Designing an antibody against a DUF4325 domain-containing protein

A methionine projects from a helix of the target, a DUF4325 domain-containing protein from Pseudomonadota, and the starting antibody Fv surrounds it with hydrophobic side chains. All structures and binding effects here are model predictions, and experiments might show otherwise.

Target sequence: MYQIKIAKDFSRTPGGRHKRLGPASGEEFRDVLVQTLKMHPNENIEIIFDGAEGYGSSFLEEAFGGLVRLNLFPDNIIRDRLILTANSPDFETYVSETKQYIRDAISRKSIRR

Starting antibody: VH: QVQLVQSGAEVKKPGSSVKVSCKASGGIVSNYIISWVRQAPGQGLEWMGWIFSKPDVENYAQKFQGRVIITADESSNTAYMELNSLKSEDTAVYYCAKLREDDDSSSSNLFSKALDIWGQGTMVTVSS VL: DIVLTQTPLSLPVSLGDQASISCRSSQSGLPENPAERIHWYLQKPGQSPKLLIYKASNRASGVPDRFSGSGSGTDFTLKISRVEAEDLGVYFCSQSLPLFRQTFGAGTKLELK

A model of the two together, with the target as the first chain:
């Protein structure tokens, strides 16, 4: 299993939704997710949320909901191979929120066809 | 010990393309992330992009997106960098280099790697 | 965009001198273990760059122990305890960024007085 710890490998202070709004954006982390999935096509990818100062909803939605919207990977790959982890209770709500953004983005694709 | 040997110097006209080769010996090119870095005369180092072949994946610096194509050919054990729509500002020495394999770090990741083996460089001159 | 500022840009020395070169990162919101992203290269006249120090303080293979690196946060230093003729050239610091991206300082030219 390949691991990414957001606070270690990306930023302790994730930014807003878009690259134009500042550094460490949701769009930038989405690019990291795309690249990681491409480089590890037969591996689960664990995303560890602990250690950051916090996450904005727009960051999480763009990084993970945006990943679904790009339509570069089958929905089951995104849903099943990204393992979202919170080791501290302080970060469990971010994981739950992110899973909901993934589910919502998948659901919207089915409706919009 | 792996070595990277690059193709020879080239003189090009503005608007043309150049394709620089980087042949690995003492190692297999598809086992490495091969990066390309250029250095304009009297200037510093500028990262351009990289390729990895297991699976076939590449990444480019924003400045070069749309003009650069980085590829690798496992059968010839060679990586390539092609730069299109050349301008005089593209006159530089172009280097290939491999990322260091990170086997004993506490870092788990794609982000903490130095360029440990460099090719000899390829001078590309763009002039009328 | 992350900028690495090296000082000095030119460092005249006599053989046997101690030399010290500084590299400062403009990165805000530092990740955990920021030193792991900092590397040093030496480019001797007419040669390609060669790795000297990786992850701030680790000497690459074949690098003499007169070279040492240190630093934390955004401030990093390369030291040469006794400069030899073979040490002359341009020293670059670099920072590894997400997606195996690299950025380089402008270089410090170590040259004879």
């Amino acid at each position: 299993m390949y691991q990414i710890k957001i606070a270690k490998d990306f930023s302790r202070t994730p930014g807003g939704r878009h690259k134009r709004l500042g550094p460490a954006s949701g769009e930038e982390f989405r690019d990291v997710l795309v690249q990681t999935l491409k480089m590890h096509p037969n591996e689960n990818i664990e995303i560890i949320f602990d250690g950051a100062e916090g996450y904005g909803s727009s960051f999480l939605e763009e990084a993970f909901g945006g990943l679904v919207r790009l339509n570069l990977f089958p929905d089951n790959i995104i849903r099943d191979r990204l393992i979202l982890t919170a080791n501290s209770p302080d970060f469990e709500t971010y994981v739950s929120e992110t899973k909901q953004y993934i589910r919502d983005a998948i659901s919207r694709k089915s409706i919009r066809r | 010990q792996v070595q990277l040997v690059q193709s020879g110097a080239e003189v090009k006209k503005p608007g043309s393309s150049v394709k620089v080769s980087c042949k690995a010996s003492g190692g297999i090119v598809s086992n490495y992330i091969i990066s390309w870095v250029r250095q304009a005369p009297g200037q510093g180092l500028e990262w351009m992009g990289w390729i990895f072949s297991k699976p076939d994946v590449e990444n480019y610096a924003q400045k070069f997106q749309g003009r650069v194509i980085i590829t690798a050919d496992e059968s010839s054990n060679t990586a390539y960098m092609e730069l299109n729509s050349l301008k005089s500002e593209d006159t530089a020495v172009y280097y290939c280099a491999k990322l260091r394999e990170d086997d004993d770090s506490s870092s788990s990741n794609l982000f903490s790697k130095a360029l440990d083996i460099w090719g000899q460089g390829t001078m590309v001159t763009v002039s009328s | 965009d992350i900028v690495l500022t090296q000082t000095p840009l030119s460092l005249p020395v006599s053989l046997g001198d101690q030399a010290s070169i500084s590299c400062r990162s403009s990165q805000s919101g530092l990740p955990e273990n920021p030193a792991e992203r900092i590397h040093w290269y030496l480019q001797k006249p007419g040669q390609s760059p060669k790795l000297l120090i990786y992850k701030a303080s680790n000497r690459a293979s074949g690098v003499p122990d007169r070279f040492s690196g240190s630093g934390s946060g955004t401030d990093f230093t390369l030291k040469i305890s006794r400069v030899e003729a073979e040490d002359l050239g341009v020293y670059f610091c670099s920072q590894s960024l997400p997606l195996f991206r690299q950025t380089f300082g402008a270089g410090t030219k170590l040259e004879l007085k």

Numbering runs sequentially along each chain, and antibody residues are called heavy or light. Each design is compared with the template, the best design so far.

Estimate whether swapping heavy Asn109 to Leu and light Leu99 to Gly improves, impairs or maintains binding. It likely impairs it severely. In the template, heavy Asn109 hydrogen-bonds to target Asp9, and light Leu99 rests on target Asp31, Val32 and Gln35. Leucine's side chain cannot make that bond, and glycine cannot cover that patch. Either loss could matter, but no reliable structure emerges.

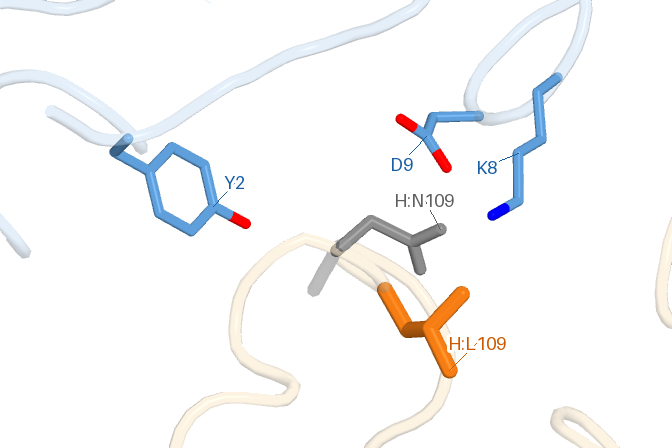
Heavy Asn109 to Leu, with the old side chain gray, the new one orange, and target Tyr2, Lys8 and Asp9 blue. The close-ups each come from a single predicted structure, whose polar contacts are dashed; the discussion ignores those that don't recur across predictions.

Is binding preserved, improved or reduced following heavy Asn109 to Ser and light Glu32 to Gln? Reduced, by prediction. Light Glu32 forms a salt bridge with target Lys5, which neutral glutamine cannot keep, and the shorter serine may miss target Asp9. Both reasons are inferences, since the new binding geometry is uncertain.

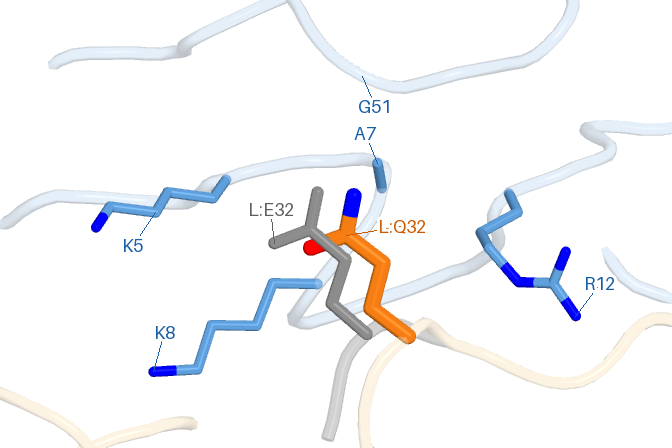
Light Glu32 to Gln beside target Lys5, Ala7, Lys8 and Arg12.

How would you characterise the impact of light Gln102 to Arg on the bound state? The modelled bound state is stabilised, and this design becomes the template. Neither side chain touches the target consistently. Heavy Ser108 gains a hydrogen bond to target Asp9, suggesting an indirect effect that the contacts do not explain.

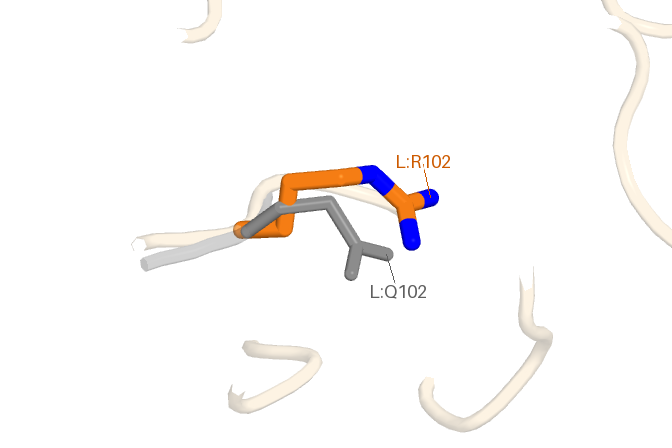
Light Gln102 to Arg, with no target residue near enough to draw.

After light Leu30 to Gln and light Glu32 to Ser, does the antibody bind more or less avidly? Far less avidly, the prediction suggests. In the template, these residues pair their backbones with target Arg12 and Ala7, respectively. The new complex cannot be placed reliably, but serine lacks the charge for target Lys5, and the swaps may also unsettle the loop.

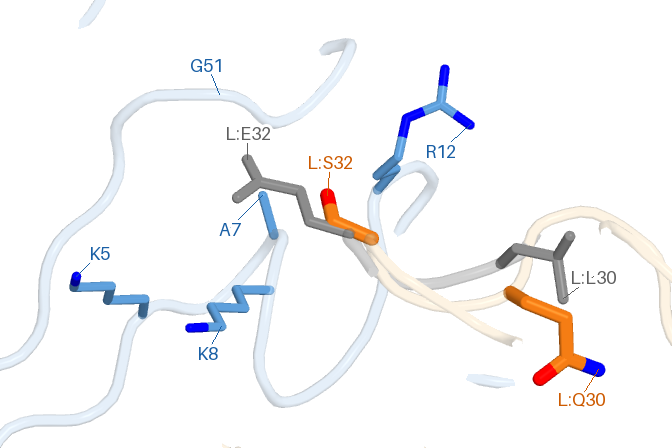
Light Leu30 to Gln and Glu32 to Ser near target Lys5, Ala7 and Arg12.

True or false: light Gly29 to Ser with light Pro98 to Val makes a weaker binder. False, it is predicted to be stronger, and both swaps join the template. Light Gly29 offers target Ser11 only a backbone hydrogen bond, whereas serine, with its hydroxyl, bonds to target Ser11 and Thr13 and lies against Pro23. Light Pro98 merely grazes the target, whereas valine sits on target Glu28 and Val32. Either swap, or both, may supply the gain.

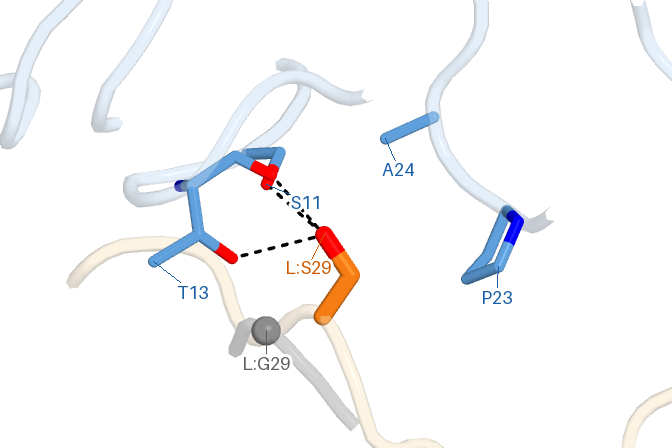
Light Gly29 to Ser with target Ser11, Thr13, Pro23 and Ala24.

What does swapping heavy Asn109 to Phe and light Glu32 to Ser do to binding? It greatly weakens predicted binding. The backbone bond from heavy Asn109 to target Tyr2 disappears, and phenylalanine only brushes target Lys8 and Asp9. Light Ser32 still bonds to target Ala7 but loses the salt bridge, so backbone pairing seems unable to offset these losses.

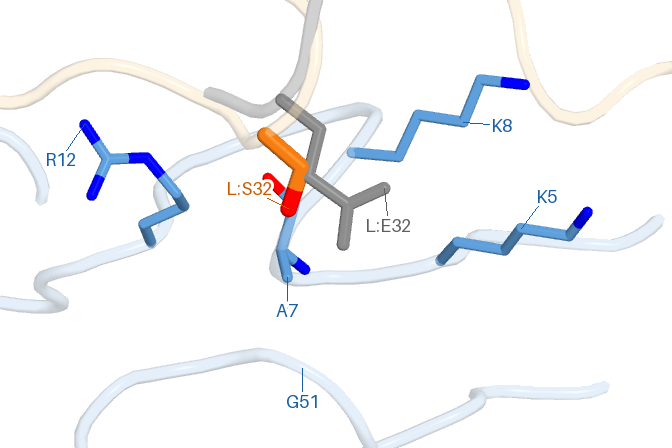
Light Glu32 to Ser among target Lys5, Ala7, Lys8 and Arg12.

Estimate whether heavy Ser108 to Tyr with heavy Ala114 to Gly improves, impairs or maintains binding. It is expected to impair it badly. Heavy Ser108 hydrogen-bonds to the backbone of target Gln3, while tyrosine leans on target Tyr2 instead, and heavy Leu110 leaves target Asp9 and Val32. The bulky ring may displace the loop. Heavy position 114 makes no lasting contact in either form.

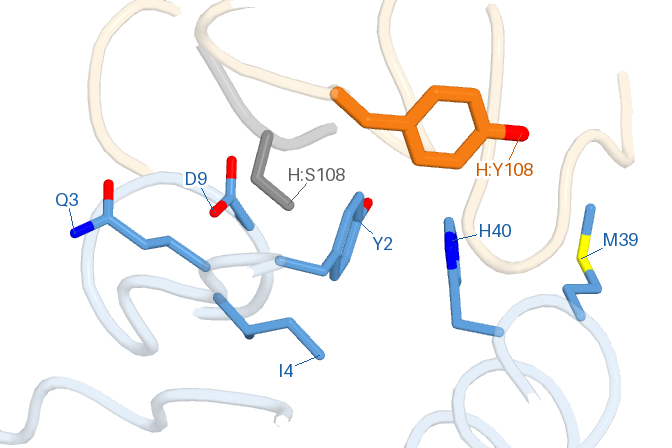
Heavy Ser108 to Tyr near target Tyr2, Gln3 and Ile4.

Is binding preserved, improved or reduced following light Val98 to Leu and light Leu99 to Tyr? Sharply reduced, in the model. The template's pair fits against the target helix carrying Glu28, Asp31, Val32 and Gln35. Both replacements are larger and may crowd it, though there is no dependable structure to check.

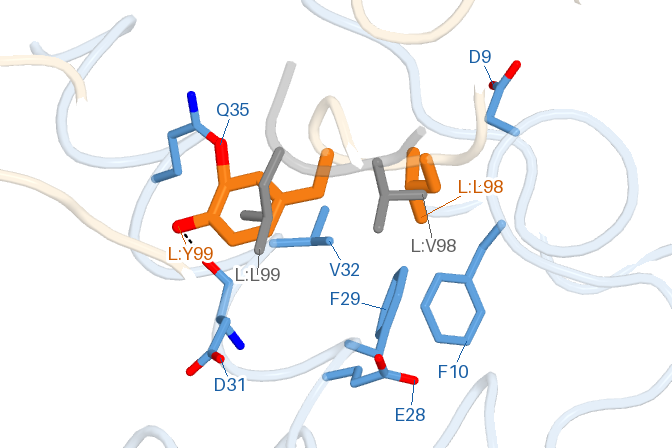
Light Val98 to Leu and Leu99 to Tyr with target Glu28, Asp31, Val32 and Gln35.

How would you characterise the impact of light Ser29 to Leu and light Pro31 to Gln? The computed bound state is strongly destabilised. Leucine has no hydroxyl and loses the bonds to target Ser11 and Thr13, while glutamine, like the proline, makes only glancing contact. Light Glu32 also lets go of target Lys5 and Ala7, suggesting that the whole loop shifts.

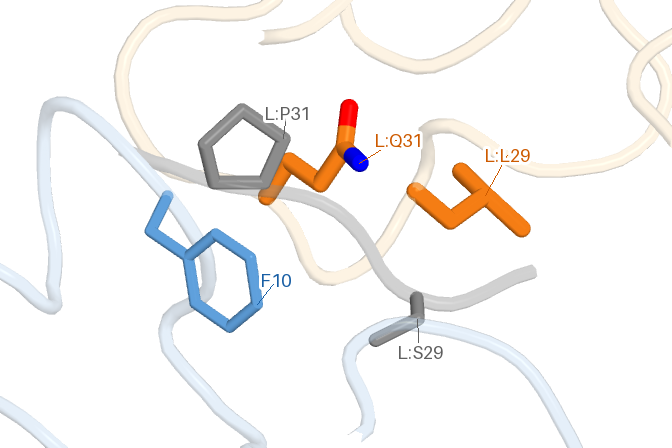
Light Ser29 to Leu and Pro31 to Gln near target Phe10, with the old antibody overlaid on the new pose.

After heavy Pro55 to Leu, does the antibody bind more or less avidly? Apparently neither; predicted binding is about the same, and the template stays. Both nonpolar side chains cover target Met39 and Pro41, so leucine seems to do the same job as proline.

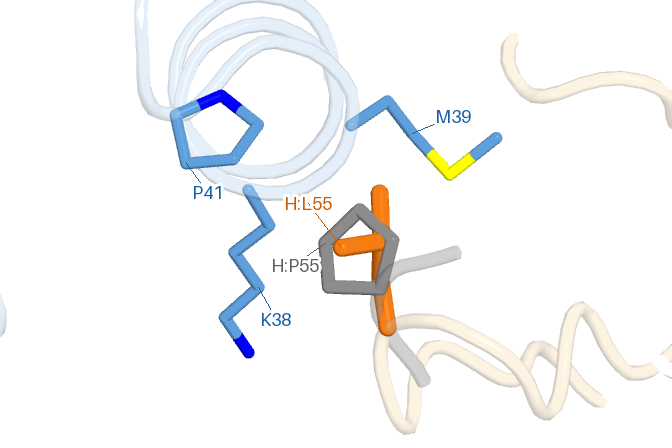
Heavy Pro55 to Leu beside target Lys38, Met39 and Pro41.

True or false: light Pro31 to Ala with light Glu32 to Ser makes a weaker binder. True, it is predicted to be weaker. Alanine reaches target Asp9, but serine gives up the salt bridge and pairs its backbone with target Lys8 instead of Ala7. Light Ser29 loses its hydrogen bonds too. Without the rigid proline and the charge, the loop may slip along the target.

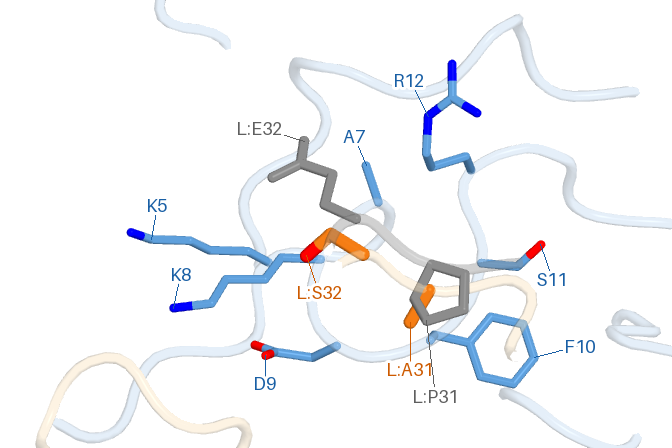
Light Pro31 to Ala and Glu32 to Ser with target Lys5, Ala7, Lys8 and Asp9.

What does swapping heavy Leu110 to Phe and light Pro31 to Ser do to binding? It weakens modelled binding substantially. Phenylalanine keeps leucine's contacts with target Ile4 and Val32 but not Asp9, and serine skims the same surface as proline. Heavy Asn109 loses its bond to target Tyr2, as does light Ser29 to target Ser11. Added bulk in one loop or flexibility in the other may be responsible.

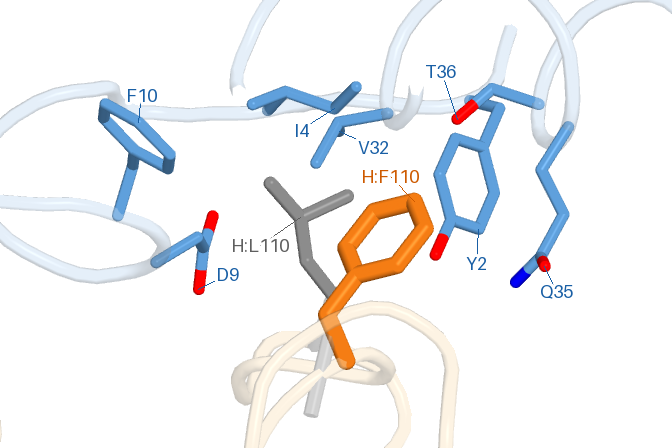
Heavy Leu110 to Phe among target Tyr2, Ile4, Asp9 and Val32.

Estimate whether heavy Pro55 to Leu with heavy Ala114 to Gly improves, impairs or maintains binding. It is expected to improve it, and both swaps enter the template. Leucine again covers target Met39 and Pro41, glycine makes no lasting contact, and heavy Phe111 replaces heavy Leu110 against target Asp9. Since the leucine alone is neutral, glycine probably helps, by itself or in combination, perhaps by letting its loop relax. That also makes heavy Tyr108 the likelier culprit in the earlier design containing this glycine.

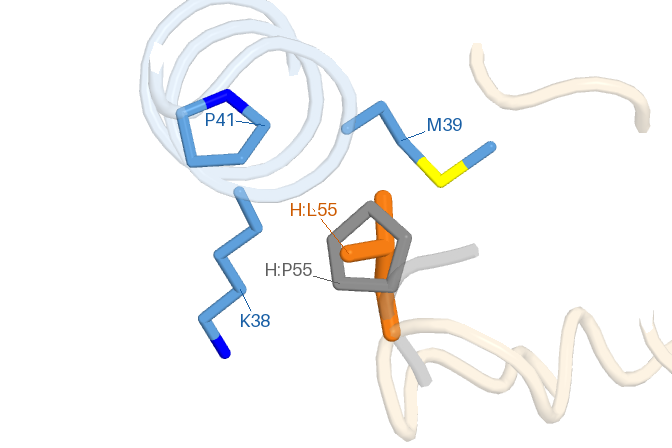
Heavy Pro55 to Leu with target Lys38, Met39 and Pro41.

Is binding preserved, improved or reduced following heavy Trp50 to Asn and heavy Phe111 to Leu? Greatly reduced, by prediction. Asparagine loses tryptophan's contact with target Gln35, and leucine hardly reaches target Asp9, where phenylalanine rests. Heavy Val57 also comes away from target Lys38 and Met39, so one or both rings may support neighbouring contacts.

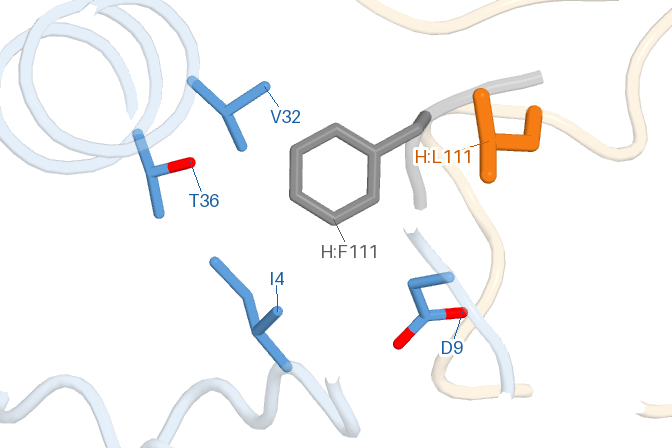
Heavy Phe111 to Leu near target Ile4, Asp9, Val32 and Thr36.

How would you characterise the impact of light Ser29 to Gly and light Val98 to Pro? The modelled bound state is destabilised, so the template stays. Restoring these starting residues removes the hydrogen bonds to target Ser11 and Thr13 and the close fit on target Glu28 and Val32, which supports the earlier reading of this pair.

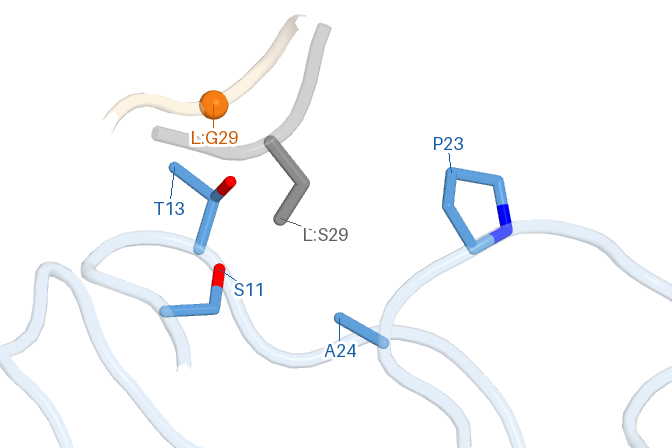
Light Ser29 to Gly with target Ser11, Thr13, Pro23 and Ala24.

The best design therefore carries light Gly29 to Ser, Pro98 to Val and Gln102 to Arg, with heavy Pro55 to Leu and Ala114 to Gly. It is predicted to bind far better than the start, and its interface is modelled with confidence.

Final antibody: VH: QVQLVQSGAEVKKPGSSVKVSCKASGGIVSNYIISWVRQAPGQGLEWMGWIFSKLDVENYAQKFQGRVIITADESSNTAYMELNSLKSEDTAVYYCAKLREDDDSSSSNLFSKGLDIWGQGTMVTVSS VL: DIVLTQTPLSLPVSLGDQASISCRSSQSSLPENPAERIHWYLQKPGQSPKLLIYKASNRASGVPDRFSGSGSGTDFTLKISRVEAEDLGVYFCSQSLVLFRRTFGAGTKLELK

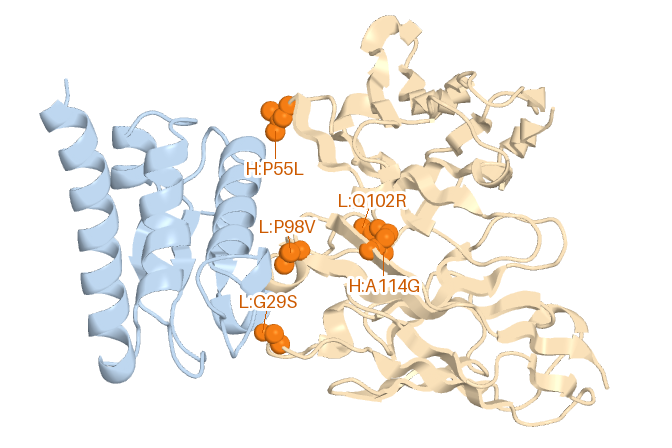
The final complex, with the target pale blue, the antibody pale orange and side chains that differ from the start as orange spheres.

Along the target stretch from Lys5 to Thr13, the predictions favour precise polar contacts: an acid at light 32 for Lys5, a small hydroxyl side chain at light 29 for Ser11 and Thr13, and backbone pairing with Ala7 and Arg12. Around target Val32, they favour moderately sized aliphatic residues, namely light Val98 and Leu99, with heavy Leu110 nearby. Heavy Trp50 and Phe111 supply aromatic surfaces for target Gln35 and Asp9, while heavy Phe52, Leu55 and Val57 enclose target Met39. Light Arg102 and heavy Gly114 appear to help indirectly.

The predictions argue against removing the charge at light 32, enlarging light 29, 98 or 99 or heavy 108 or 110, shrinking the aromatics at heavy 50 and 111, and replacing light Pro31 or heavy Asn109. These warnings all come from paired swaps, so each position's share remains an inference.